# Mutating a minibinder against the Clostridia major tail protein

The target is the major tail protein from Clostridia.

Target sequence: MAIKRRIDWAGYINIGTKDKPEFAVMGTGFTEQGDSPSAQTSEKRYVNMKGSTKNITGYDWSSAFTADDIPEESAIAFIYNIGDKELTGDEASTEYVKVDLLKKIGDSGTEYEAKKRTVAVEVADFADNDGEMQVSGNLLAKDDWIEGKFNVATKTFTESAESTE

Starting binder sequence: SEEAREAWERQYFANLLWILGQLNARLYRRLRDGRISLERAERQMRRAVRRMHRMMERHEMSEKIPELRRTARAYIEFLREVDAARQ

Predicted structure:
Amino acid sequence: MAIKRRIDWAGYINIGTKDKPEFAVMGTGFTEQGDSPSAQTSEKRYVNMKGSTKNITGYDWSSAFTADDIPEESAIAFIYNIGDKELTGDEASTEYVKVDLLKKIGDSGTEYEAKKRTVAVEVADFADNDGEMQVSGNLLAKDDWIEGKFNVATKTFTESAESTE
Amino acid sequence: SEEAREAWERQYFANLLWILGQLNARLYRRLRDGRISLERAERQMRRAVRRMHRMMERHEMSEKIPELRRTARAYIEFLREVDAARQ
Repeated sequence: MAIKRRIDWAGYINIGTKDKPEFAVMGTGFTEQGDSPSAQTSEKRYVNMKGSTKNITGYDWSSAFTADDIPEESAIAFIYNIGDKELTGDEASTEYVKVDLLKKIGDSGTEYEAKKRTVAVEVADFADNDGEMQVSGNLLAKDDWIEGKFNVATKTFTESAESTE
Repeated sequence: SEEAREAWERQYFANLLWILGQLNARLYRRLRDGRISLERAERQMRRAVRRMHRMMERHEMSEKIPELRRTARAYIEFLREVDAARQ
């Protein structure tokens, strides 16, 4: 019997370019540190739970992830490649979107409150055992969250008007 | 500021310890199920620790490396006990 976790949010990582983004979901086989019940009670792991990181302006937190026993998928393959090629810093940097699946926007049926930031992907462990891929590492925040919305059908992020016109 | 850097470092180190614990849980399950040998499980744990060591050096956090390695040794000892109990 499979035990299904309640899904309150989904992570997406840009496996394309900044000019031609391709957001791939990280949620099905991935666990981020904030998903564990024991991890959610520590102030030290608070960075991705709410807006408290905005109170520590300019010093964004890192967020840990792990994924295992997953067939090759776009997001896990992208992260594995970063580990395999030993990319770090700017060469391992891309956009990350966190989607609040509990906060649907409008009547489209596919848009949710979301936020986006640039992260560096630091791969701590990776393996490919006969197609069962395993990765783990850190997402190191390089800038502040940009508020917006995400369409899970088209996989597009739309910024909120951050400067009030 | 130094306070923000210290907070970042504490979170970063907690992240690495969390990753190590997740790796241990995966290796335990694979060892329990006969999908990995003890030797391979130990090798994977040590490889992850070597990567984390380099990561911590890049972030100038070498003073915490002994704690990382103590934690890894405890996990390796646990995996050895699991393997012995399967006999």

Every structure and binding effect described here is a computed prediction, not a measurement.

## 1. What does E to D at position 63 do?

The modelled interaction stays about the same, so the starting design remains the reference, the best binder so far. Neither acidic side chain keeps up a contact with the target from this spot in the binder's third helix. Binder R47 loses its hydrogen bond to the backbone of target F126, at no evident cost.

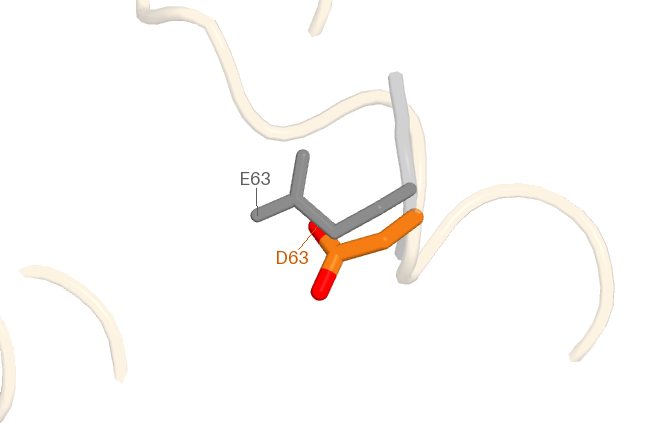
E to D at position 63, with the old side chain gray and the new one orange; target residues, blue in other close-ups, are too distant to appear. The close-ups each come from a single predicted structure, whose polar contacts are dashed; the text counts only contacts that most of the models share.

## 2. What follows from Y to I at position 12?

This mutation is predicted to destabilize the complex greatly. In the binder's first helix, Y12 hydrogen-bonds to target E122 and lies against E122, N138 and L140. Isoleucine has neither the hydroxyl nor the broad ring, and either loss could matter, though the mutant cannot be placed reliably on the target.

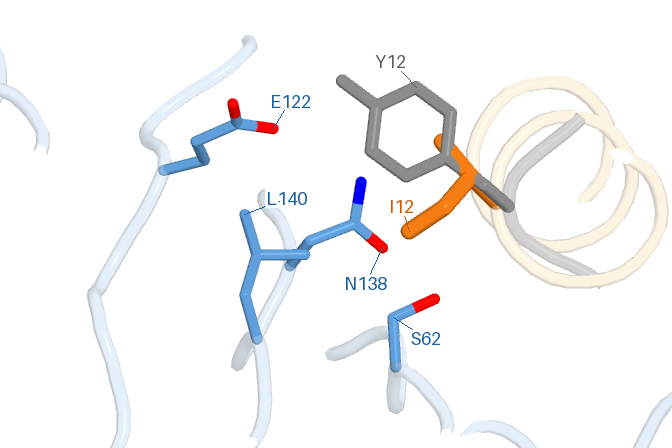
Y to I at position 12, overlaid on the reference pose beside target S62, E122, N138 and L140.

## 3. How does L to F at position 23 fare?

The modelled interaction gets weaker. Binder L23, in the first helix, only grazes target D125 and Q134. Phenylalanine presses against D125, but the binder moves, parting its I19 from target A124 and its A48 from target D125. The ring may be too bulky for the original fit.

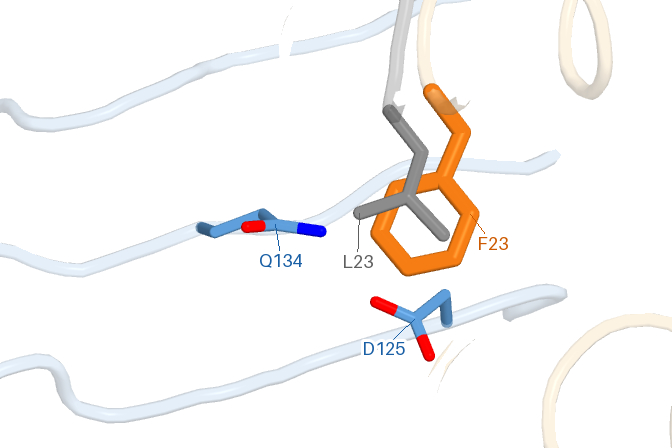
L to F at position 23, with target D125 and Q134.

## 4. What happens with Q to W at position 11?

A large destabilization is predicted. Binder Q11 sits in the first helix, just within reach of target Q33, Y46 and S62. The mutant has no dependable docking position, so its contacts are unknown, but a big, rigid ring plausibly fits poorly where a flexible polar side chain is tolerated.

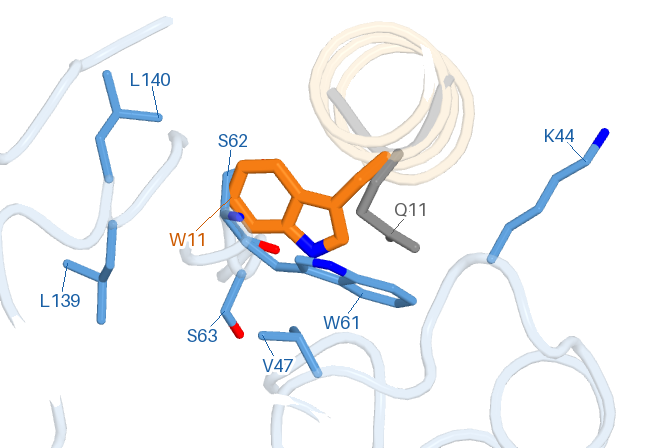
Q to W at position 11, overlaid on the reference pose near target residues including K44, V47, W61 and S62.

## 5. What is the effect of L to E at position 16?

The modelled interaction becomes much weaker. Binder L16 makes only marginal contact with target N138, yet with glutamate the binder's placement becomes uncertain. That contact hardly explains so large an effect. Possibly a charge here disturbs the packing of the first helix or is repelled by nearby target E122.

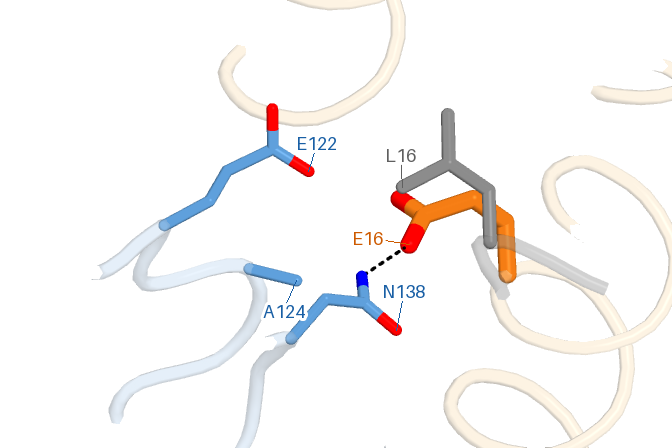
L to E at position 16, with target E122, A124 and N138.

## 6. What comes of R to T at position 29?

Predicted stability is essentially unchanged, and the mutation is not kept. Binder R29, late in the first helix, forms a salt bridge with target D68, whereas the short, neutral threonine finds no lasting partner. This particular bridge appears dispensable.

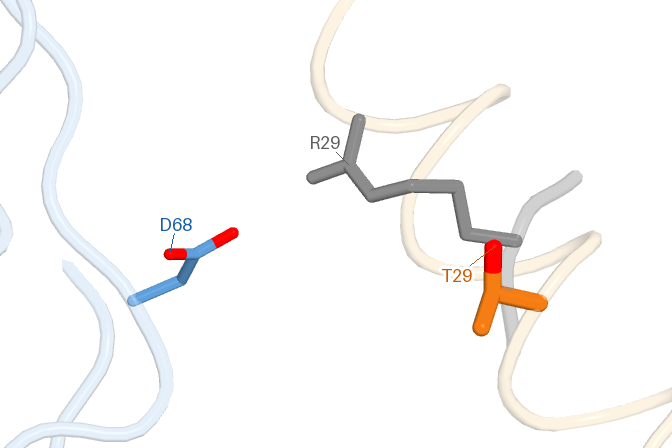
R to T at position 29, with target D68.

## 7. How does Q to N at position 44 affect the complex?

The modelled interaction holds roughly level, leaving the reference in place. In the binder's second helix, Q44 skims target D125 and N129, and the shorter asparagine skims only D125. Binder N15 gains a packing contact with target N138, without a clear benefit.

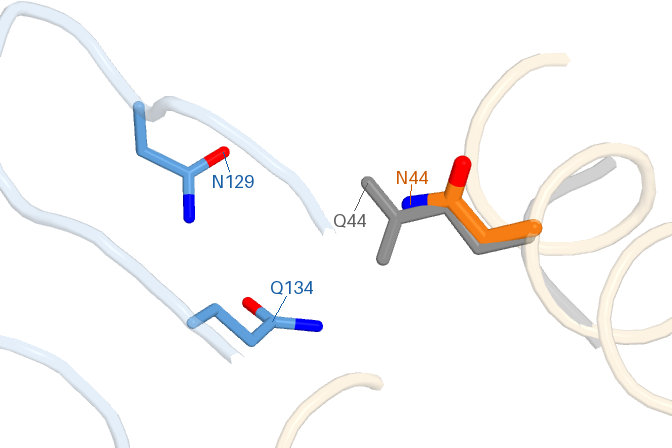
Q to N at position 44, with target N129 and Q134.

## 8. What does R to D at position 5 do?

It is predicted to stabilize the complex, and this mutant becomes the reference. Binder R5, early in the first helix, has no regular partner on the target. Aspartate settles against target R45, forming a salt bridge and a backbone hydrogen bond. Reversing the charge probably turns repulsion into attraction. The gain comes even though binder W18 loses contact with target E32 and binder R30 loses its bridge to target D69.

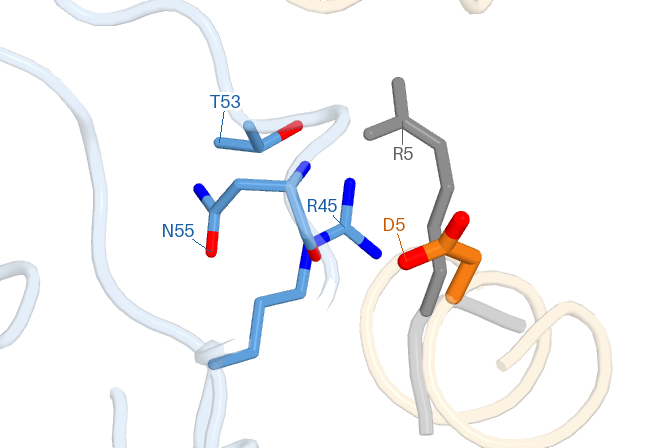
R to D at position 5, with the earlier binder overlaid on the new pose beside target R45, T53 and N55.

## 9. What follows from Q to R at position 22?

The modelled interaction gets stronger, so R22 joins D5 in the reference. From the binder's first helix, Q22 rests on target T66. Arginine lies against target T31 and T66, hydrogen-bonds to both and forms a salt bridge with D68. Its length and positive charge seem well matched to this patch of hydroxyl and acidic groups. Binder W18 also regains contact with target E32.

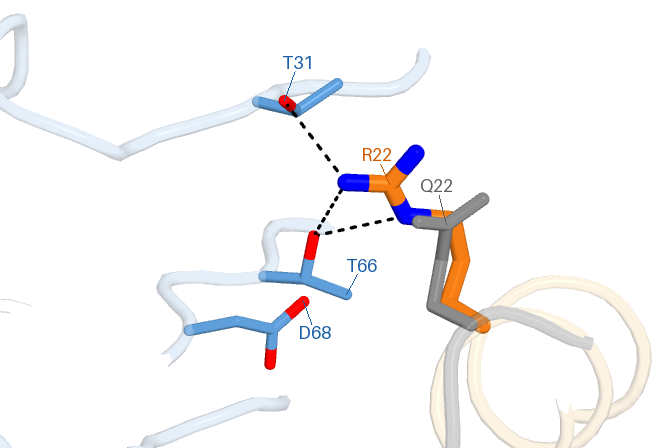
Q to R at position 22, with target T31, T66 and D68.

## 10. How does E to D at position 63 fare in the current reference?

This time the modelled interaction weakens, and the binder keeps E63. As before, neither side chain engages the target consistently, so the contacts offer no explanation. A mutation that looks neutral in one design need not stay neutral in another.

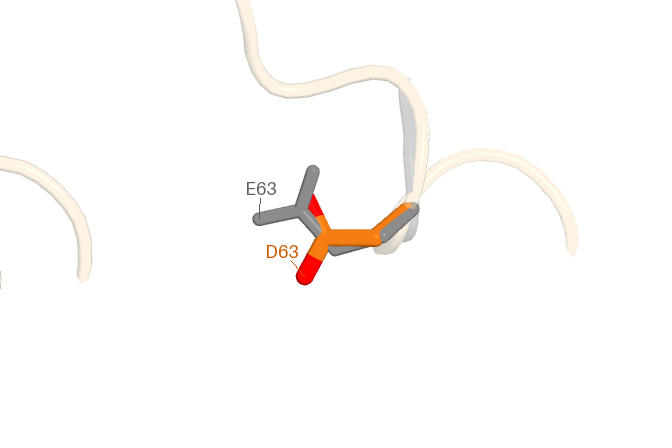
E to D at position 63, with the earlier binder overlaid on the new pose and no target residue near enough to draw.

## 11. What happens with W to V at position 8?

The complex is predicted to be strongly destabilized. Binder W8, in the first helix, lies against the aromatic target residues Y59 and W61. Valine meets target D60 instead, the binder repositions, and its W18 comes away from target Q33, F65 and T66. The large ring probably helps seat the whole helix.

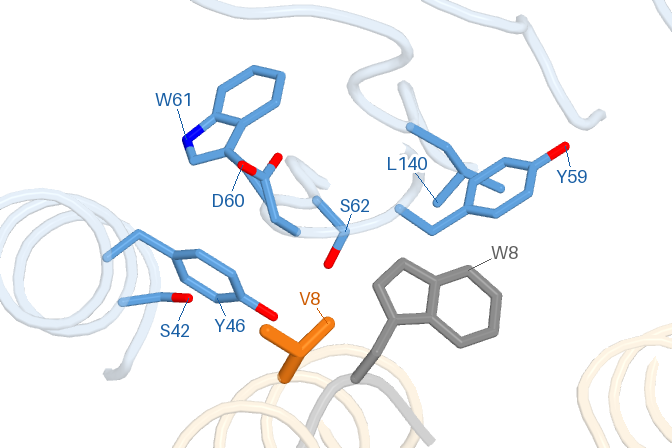
W to V at position 8, among target residues including Y59, D60 and W61.

## 12. What is the effect of I to L at position 19?

The modelled interaction strengthens, and L19 is carried forward with D5 and R22. Binder I19, in the first helix, contacts target A64, A124, S136 and G137, while leucine keeps only A64 and G137. Elsewhere, binder R58 comes to rest on target T88, and binder R22 loses its hydrogen bond to target T31. Leucine branches farther from the backbone and may sit more comfortably over these small residues, although the contacts alone do not establish why it helps.

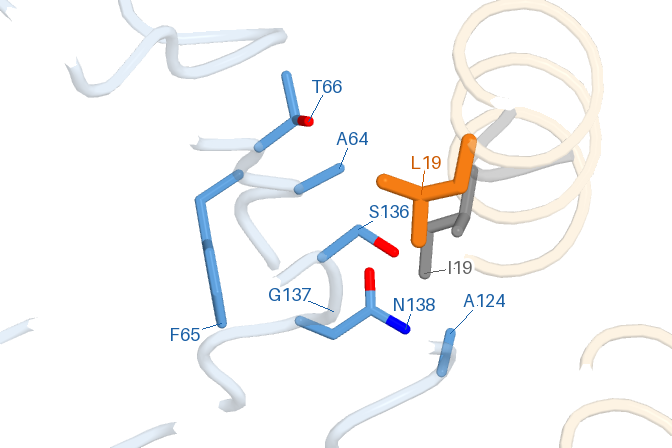
I to L at position 19, with target residues including A64, A124, S136 and G137.

## 13. What comes of L to G at position 23?

The modelled interaction gets far weaker. Binder L23 only brushes target D125, but the glycine mutant yields no trustworthy arrangement of the complex. Glycine removes the hydrophobic side chain and tends to loosen helices. Since phenylalanine also does worse, this position may need a medium-sized residue that supports the helix.

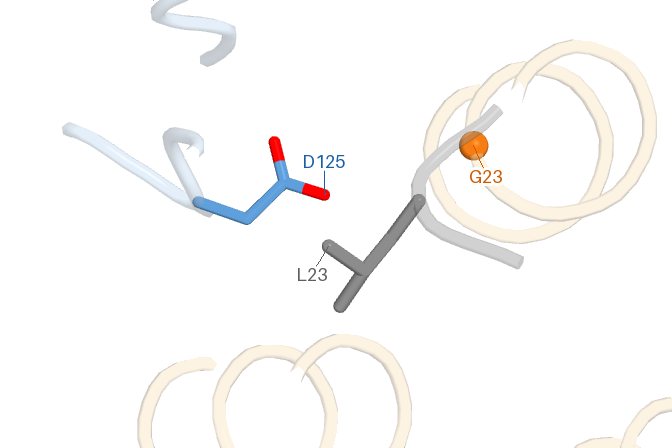
L to G at position 23, with target D125.

## 14. How does M to R at position 55 affect the complex?

It is predicted to destabilize the complex severely. Binder M55, in the second helix, nestles against target E122 and A124. Arginine could in principle pair with E122, but the mutant's position on the target is unresolved. The site probably needs nonpolar packing and cannot accommodate a bulky charged group.

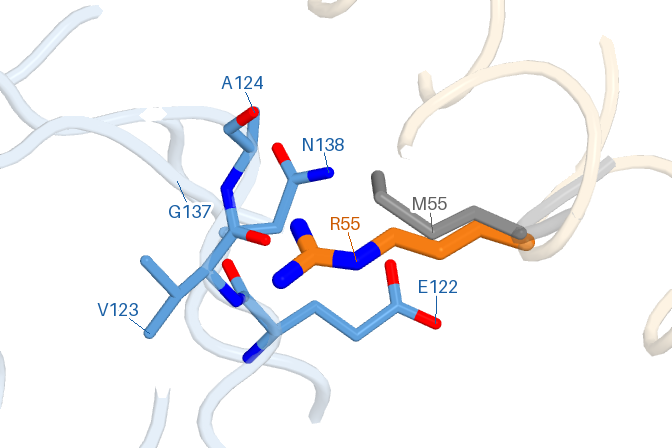
M to R at position 55, overlaid on the reference pose near target E122, V123, A124, G137 and N138.

## 15. What does Q to N at position 44 do in the current reference?

Here the modelled interaction gets weaker, and the binder keeps Q44. Both amides make only glancing contact with target D125. Binder R26 trades its salt bridge with target D69 for a hydrogen bond to Q134, and binder R58 leaves target T88. Meanwhile, binder Q11 meets target P37 and binder R30 bridges to target E132. These scattered changes point to no single cause.

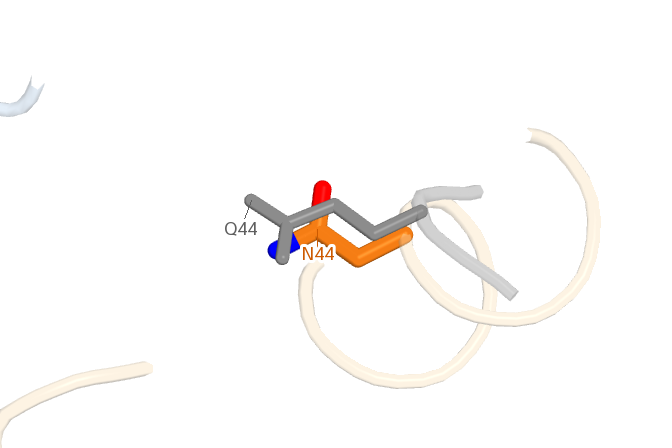
Q to N at position 44, with no target residue near enough to draw.

## Which design comes out best?

The best is mutant 12, which combines R to D at position 5, Q to R at position 22 and I to L at position 19. Its modelled interaction is much stronger than the starting design's, and its interface is predicted with confidence.

Final binder sequence: SEEADEAWERQYFANLLWLLGRLNARLYRRLRDGRISLERAERQMRRAVRRMHRMMERHEMSEKIPELRRTARAYIEFLREVDAARQ

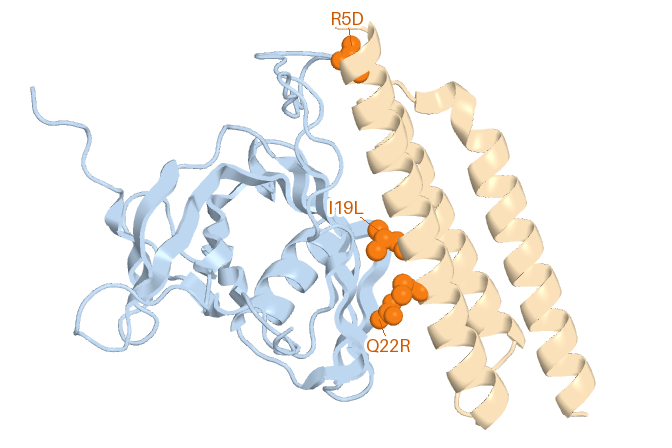
The final complex, with the target pale blue, the binder pale orange and side chains that differ from the start as orange spheres.

## What does this target want from a binder?

The predictions favor a first helix that lays large aromatic and hydrophobic side chains along the target's strands and loops. Binder W8 and Y12 appear especially important, and leucine is preferred to isoleucine at position 19, over target A64 and G137. Binder N15 bonds to target S62, and W18 spans target T31, Q33 and A64 to T66, though neither is tested by mutation.

Around this core, the predictions favor complementary charges: arginine at binder position 22 near target D68, and aspartate at position 5. The latter pairs with target R45 when introduced, but that contact is not evident in the final model, where binder W8 lies against R45. The binder's second helix contributes nonpolar M55 over target E122 and A124, along with untested polar links from R47 to target D125 and from H59 to target E122.

The predictions disfavor swapping the aromatics at binder positions 8 and 12 for smaller branched residues, or introducing glutamate at 16, arginine at 55 or tryptophan at 11. Leucine is preferred to both phenylalanine and glycine at 23, and Q44 and E63 are best left unshortened. Light contact with the target does not mean that a position is free to change.